Swapping side chains on a minibinder against DesR

The target was the transcriptional regulatory protein DesR.

Target sequence: MIEKKDISIVIADDHPMILRGLNEELMTNEYNVVGQAVNGMQALELLLTLKPDVALLDIDMPLLTGFEVVKMAKEKQIATKFILLSFHKENDYISQAKALQINGYLLKEDSFSDIENCIQRVLKNEECFSSAFEAASLESVSEDLKRIKHLTSSEKTILKLVAQQMSSNEIAETLFISIRTVEKHRSNIITKLEIENTTNALTNWAYFHRNVIKEL

Starting binder: MESRREREEQREYTKTFLRLIKIFGEDSDDEDFERVMPRIIEIIESSEDLPPDLRELILEYFEEVKEERRQ

Here is the predicted structure of the unmutated complex.
Amino acid sequence: MIEKKDISIVIADDHPMILRGLNEELMTNEYNVVGQAVNGMQALELLLTLKPDVALLDIDMPLLTGFEVVKMAKEKQIATKFILLSFHKENDYISQAKALQINGYLLKEDSFSDIENCIQRVLKNEECFSSAFEAASLESVSEDLKRIKHLTSSEKTILKLVAQQMSSNEIAETLFISIRTVEKHRSNIITKLEIENTTNALTNWAYFHRNVIKEL
Amino acid sequence: MESRREREEQREYTKTFLRLIKIFGEDSDDEDFERVMPRIIEIIESSEDLPPDLRELILEYFEEVKEERRQ
């Protein structure tokens, strides 16, 4: 068990009272808060400079979102464990967190006890998602991500353009390939992602997952 | 007629941007630099919180870092 005083933490939230309250709770419980940020750009700078054990990040920060901060920080290959704090319960946000290999996703309504439990779990390389999320929803997200990873490079390129709501004709013109080739890729994508082959099903599916797809 | 608080905030924004450009410019491979910096520069260019002189300072530093990386 790692002692609390040895756990370095950066916290980031653009709401001053949330940031102060979280700092006070962490300090009272003897965690080592080494930095605080009020926007995503400051959060990223602190993470890269201080390389804390844990980062507690709001998603909806100005300048850079919490997802952007995590993505950019991970490109520098720091060992920091990331926990997002959010009001968002939608599967798209869970999908983004899982795609970035973020171990913790809590709701701002969760208790400080939940935050402490999550800190301990992510330091053991375990996932910690708020109990407000249904297990079936978390599993469905994980399966979708696995299927996306098995697409070919060409199929991922097509899927990105479909997520931008481009027609097959527009995609063919953009990529300098035949419409027949585009339709073959779309059919293969539908099969591999296990999407029902109904009118606009791929377009609707891709648009629903667009935030994950654009990062491929 | 900017307040002391506003001047302090502008200074902190400027330091944060300069430090990030330095971090990605010195220790990142070209792929990381090219992936990250366009987004950061976009934020700098569109920021209403940066006075024109501070924005220019930051962008000039960015150009210096780019030129050094070509060498």

All structures and binding changes described here were predicted by computer, not observed in experiments.

The first step swapped binder phenylalanine 24 to leucine. In helix 1, the ring had rested against the target's Leu48 and Lys76. The variant came out far behind in the prediction. It could not be placed reliably on DesR, perhaps because leucine lacked the ring's broad, flat surface.

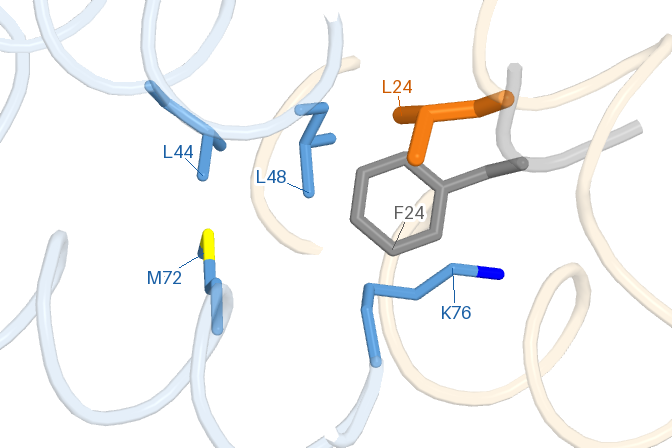
Phenylalanine 24 (gray) to leucine (orange), with target Leu44, Leu48, Met72 and Lys76 in blue. Dashes in these pictures mark polar contacts in a single prediction; the text follows the consensus of the predictions, so the two can differ.

Next came isoleucine 43 to threonine in binder helix 2, where isoleucine had touched target Met41, Leu63 and Leu64. This was predicted to diminish binding. Threonine kept Met41 and Leu63, while binder Arg39 picked up Leu64. A polar hydroxyl probably suited these greasy neighbours poorly.

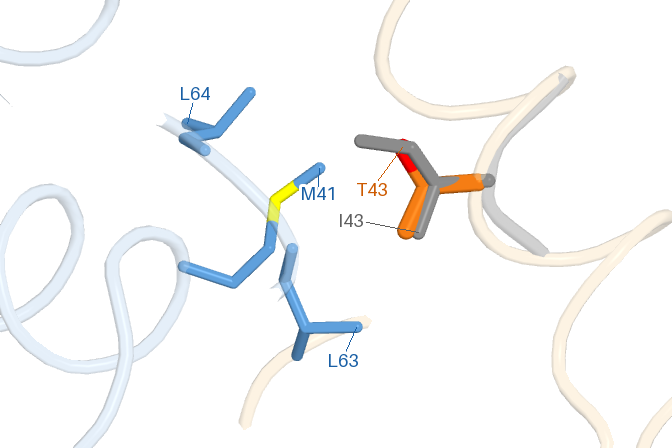
Isoleucine 43 to threonine, with target Met41, Leu63 and Leu64.

Swapping tyrosine 13 to valine altered a helix 1 residue that only grazed target Asn39. Predicted binding stayed about level. Valine made no lasting contact, suggesting that the original one counted for little.

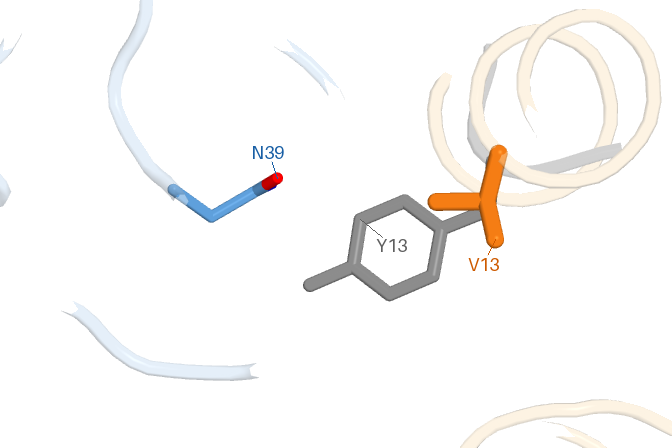
Tyrosine 13 to valine, with target Asn39.

Phenylalanine 24 to tryptophan enlarged the binder ring lying against target Leu48 and Lys76. The result was expected to be a much weaker binder. No dependable bound arrangement emerged. With leucine also faring badly, the site seemed to need a particular shape as well as hydrophobicity.

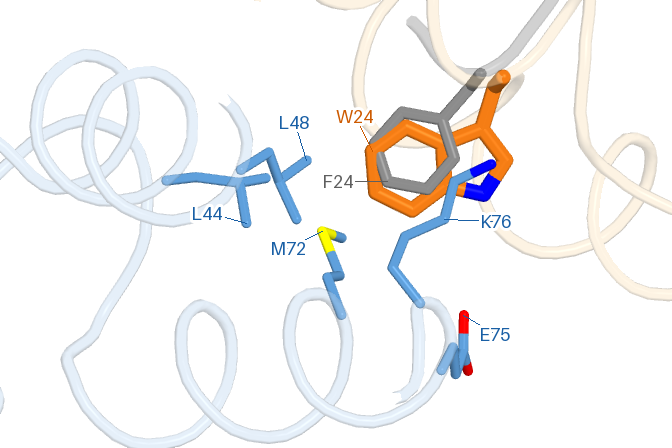
Phenylalanine 24 to tryptophan, with target Leu44, Leu48, Met72, Glu75 and Lys76.

The following step changed leucine 20 to phenylalanine in helix 1, where the leucine had nestled among target Met41, Leu44 and Glu45. The swap was predicted to diminish binding sharply. The binder's placement became uncertain, plausibly because the rigid ring was too bulky there.

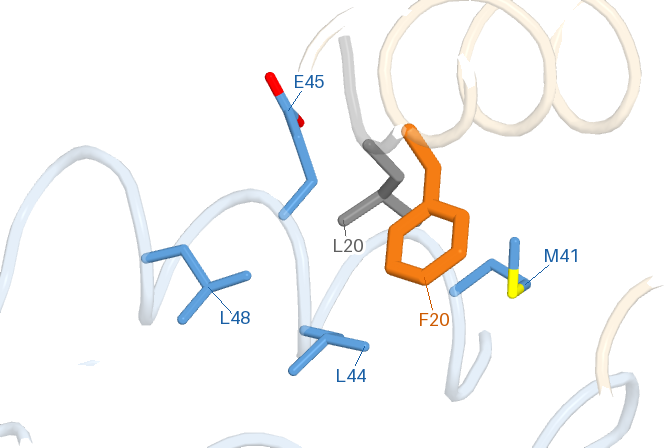
Leucine 20 to phenylalanine, with target Met41, Leu44, Glu45 and Leu48.

Isoleucine 23 to valine shortened a helix 1 side chain that leaned on target Leu48. The prediction put this design far behind. It had no convincing docked position, so the missing methyl group may have been needed to fill the space beside Leu48.

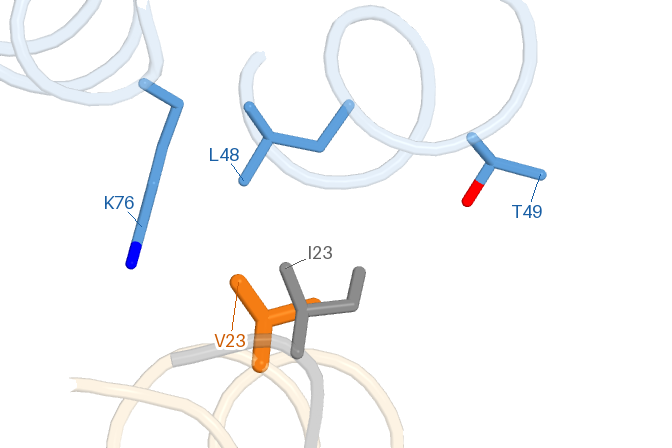
Isoleucine 23 to valine, with target Leu48, Thr49 and Lys76.

With tyrosine 13 to histidine, the binder's glancing contact with target Asn39 was varied again. Expected binding was essentially unchanged. Histidine brushed Asn39 just as lightly, consistent with a tolerant position at the rim.

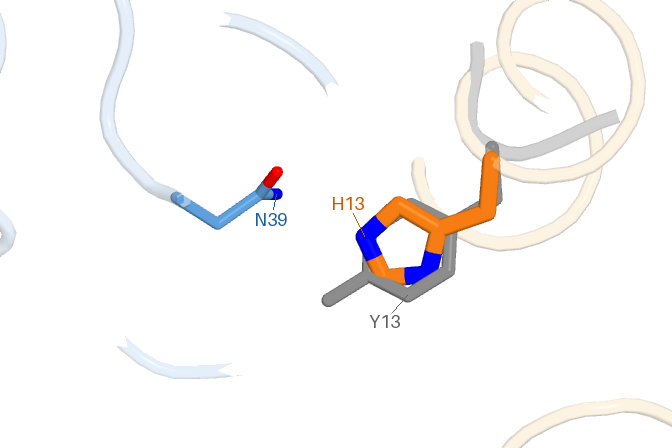
Tyrosine 13 to histidine, with target Asn39.

Isoleucine 23 to aspartate placed an acid where the binder had met target Leu48. A far weaker binder was expected, and no trustworthy complex was found. Pressing a carboxylate against leucine strips away water without supplying a polar partner, which likely added to the cost of lost packing.

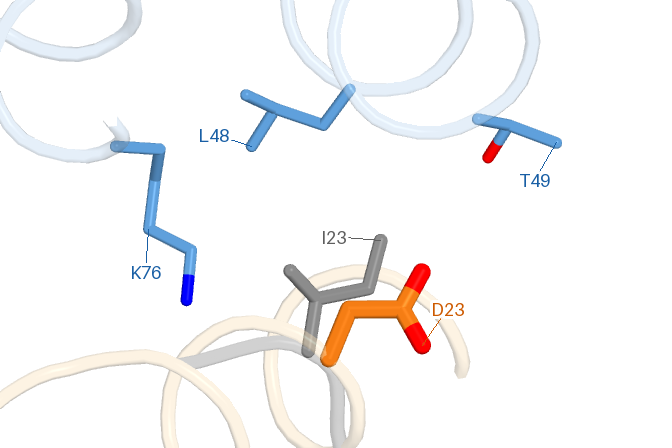
Isoleucine 23 to aspartate, overlaid on the earlier pose, with target Leu48, Thr49 and Lys76.

Still on the starting design, isoleucine 43 to valine trimmed the side chain touching target Met41, Leu63 and Leu64. It came out ahead in the prediction and became the running best. Valine held Met41 and Leu63, and binder Arg39 gained Leu64, just as with threonine. Since valine and threonine are nearly the same shape, the difference probably lay in keeping this position nonpolar. Val43 was carried forward.

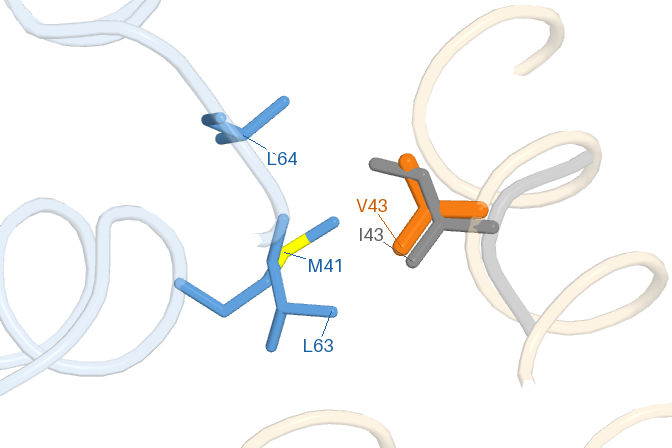
Isoleucine 43 to valine, with target Met41, Leu63 and Leu64.

The next swap was phenylalanine 24 to glutamate. In the running best, the ring contacted target Met72 as well as Leu48 and Lys76. This step was predicted to diminish binding greatly and left the binding geometry unresolved. Any attraction to Lys76 apparently could not replace the ring's packing.

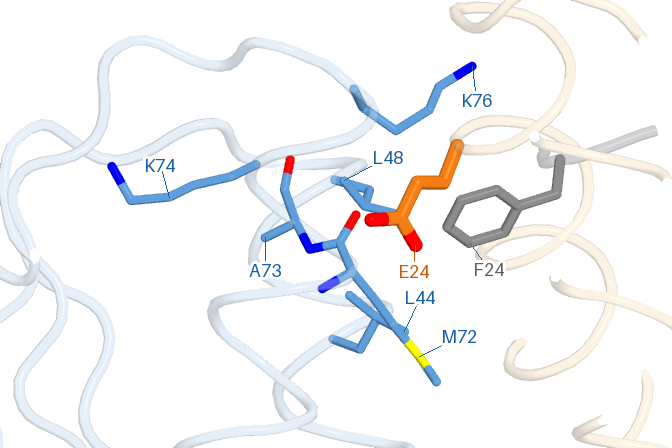
Phenylalanine 24 to glutamate, overlaid on the earlier pose, with target residues including Leu48, Met72 and Lys76.

Isoleucine 58 to valine fell in binder helix 3, at a position without persistent target contact. The prediction was roughly a tie. Valine also stayed clear of DesR, which presumably explained the indifference.

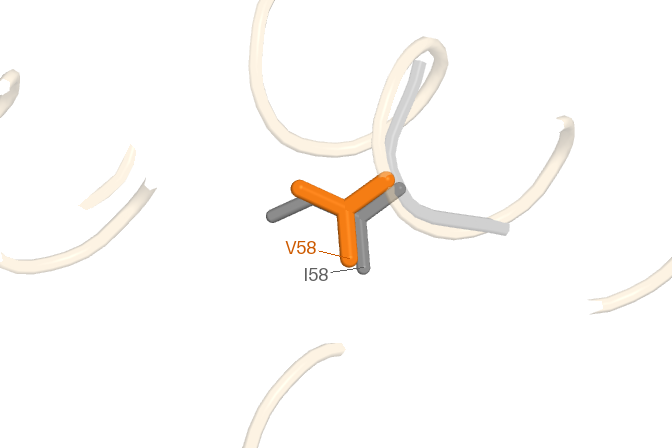
Isoleucine 58 to valine, with no target residue near enough to draw.

Isoleucine 23 to leucine moved the branch point of the binder side chain beside target Leu48. The design came out behind in the prediction. Leucine still reached Leu48, its backbone hydrogen-bonded to target Lys76, and binder Phe24 gained target Leu44. However, binder Arg19 lost its salt bridge to target Glu45. The altered shape may have shifted the helix, costing more than the added contacts returned.

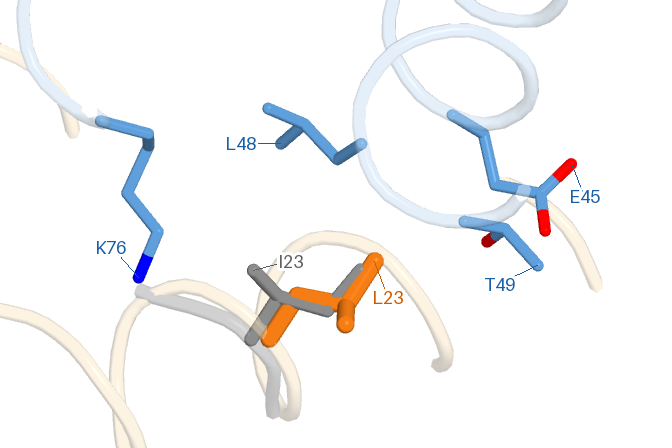
Isoleucine 23 to leucine, with target Glu45, Leu48, Thr49 and Lys76.

In the loop after binder helix 1, serine 28 to threonine replaced a hydrogen-bond partner of target Lys76. Predicted binding hardly moved, and serine stayed. Threonine had no consistent contact, so that bond was probably dispensable.

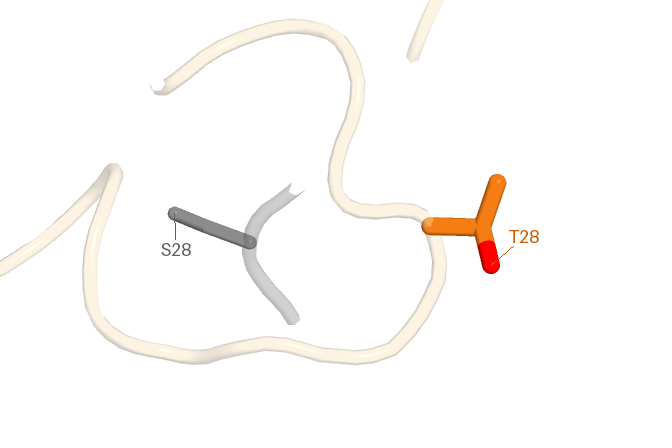
Serine 28 to threonine, with the old binder overlaid on the new pose and no target residue near enough to draw.

Phenylalanine 24 to glutamine put a neutral amide in place of the ring against target Leu48, Met72 and Lys76. This was expected to be a much weaker binder than the running best. It found no reliable seat on DesR, suggesting that glutamate's trouble had gone beyond charge.

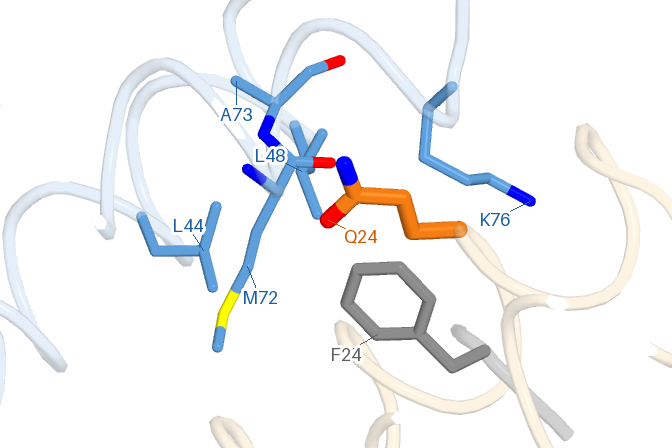
Phenylalanine 24 to glutamine, overlaid on the earlier pose, with target residues including Leu48, Met72 and Lys76.

Then came aspartate 32 to valine in binder helix 2. The aspartate had sat close to target Glu75, also negatively charged. The swap was predicted to boost binding greatly and joined Val43 in the running best. Valine settled against Glu75. Relief of charge repulsion was the likely reason, though packing against the glutamate's carbon chain may also have helped.

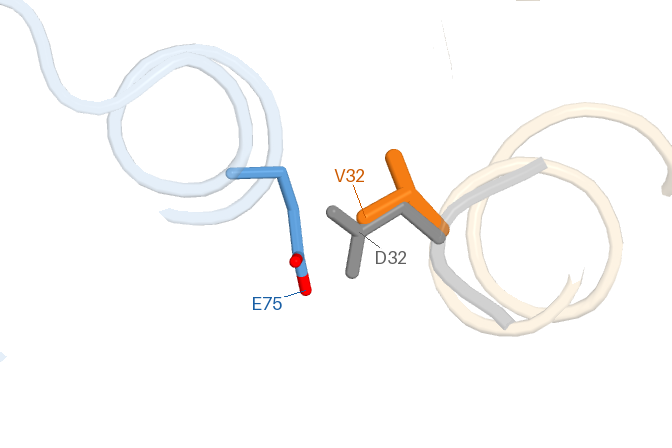
Aspartate 32 to valine, with target Glu75.

Phenylalanine 17 to methionine replaced a helix 1 ring touching target Met41 and Leu63. It came out about even in the prediction and was not kept. Methionine retained only Met41, so a flexible hydrophobic chain seemed sufficient.

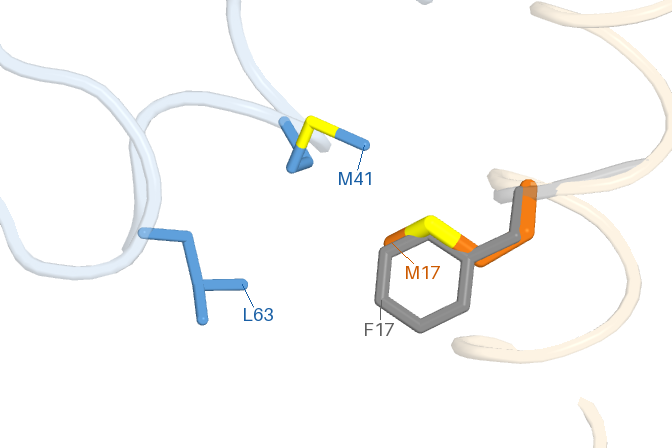
Phenylalanine 17 to methionine, with target Met41 and Leu63.

Isoleucine 23 to arginine changed a binder residue that lay against target Leu48 and, in the running best, made a backbone hydrogen bond to target Lys76. The variant fell far behind in the prediction. Arginine kept both interactions and added packing and a hydrogen bond with target Thr49, so the contacts did not explain the loss. Partly burying a charge was one possible cost.

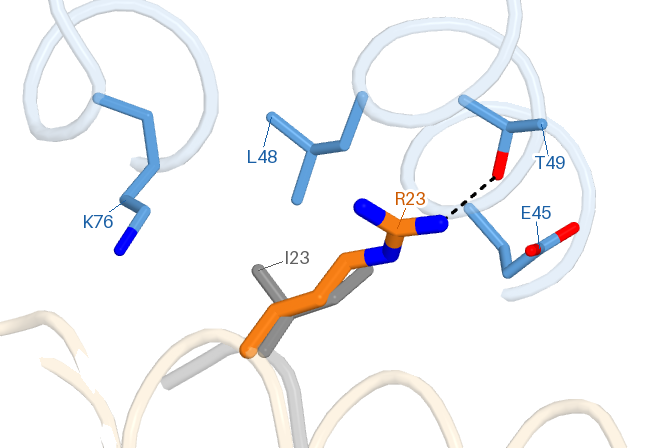
Isoleucine 23 to arginine, with target Glu45, Leu48, Thr49 and Lys76.

The best design overall combined isoleucine 43 to valine with aspartate 32 to valine. Its interface was confidently modelled, and it was expected to be a far stronger binder than the start.

Final binder: MESRREREEQREYTKTFLRLIKIFGEDSDDEVFERVMPRIIEVIESSEDLPPDLRELILEYFEEVKEERRQ

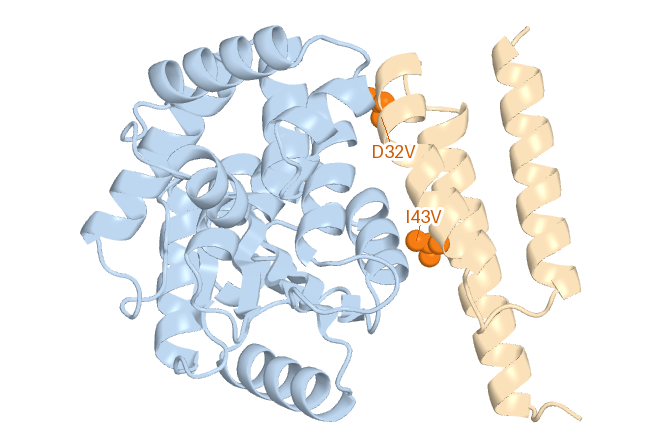
The final complex, with DesR pale blue, the binder pale orange, and binder Val32 and Val43 as orange spheres.

Taken together, the predictions favored a closely fitted hydrophobic face on binder helix 1, with Leu20, Ile23 and Phe24 covering target Met41, Leu44, Leu48 and Met72. Every replacement tried at those three positions came out behind, even the conservative ones. On helix 2, they favored small, nonpolar valines at position 43, beside target Met41 and Leu63, and at position 32, beside target Glu75.

Around that core, binder Arg19, Arg35 and Arg39 formed modelled salt bridges with target Glu45, Glu75 and Glu68, respectively, although none of those arginines was swapped to test its value. Binder positions 13, 17, 28 and 58 tolerated the swaps tried. The things to avoid, by these predictions, were a bulky ring at 20, changes of shape or polarity at 23 and 24, a hydroxyl at 43, and a negative charge facing target Glu75.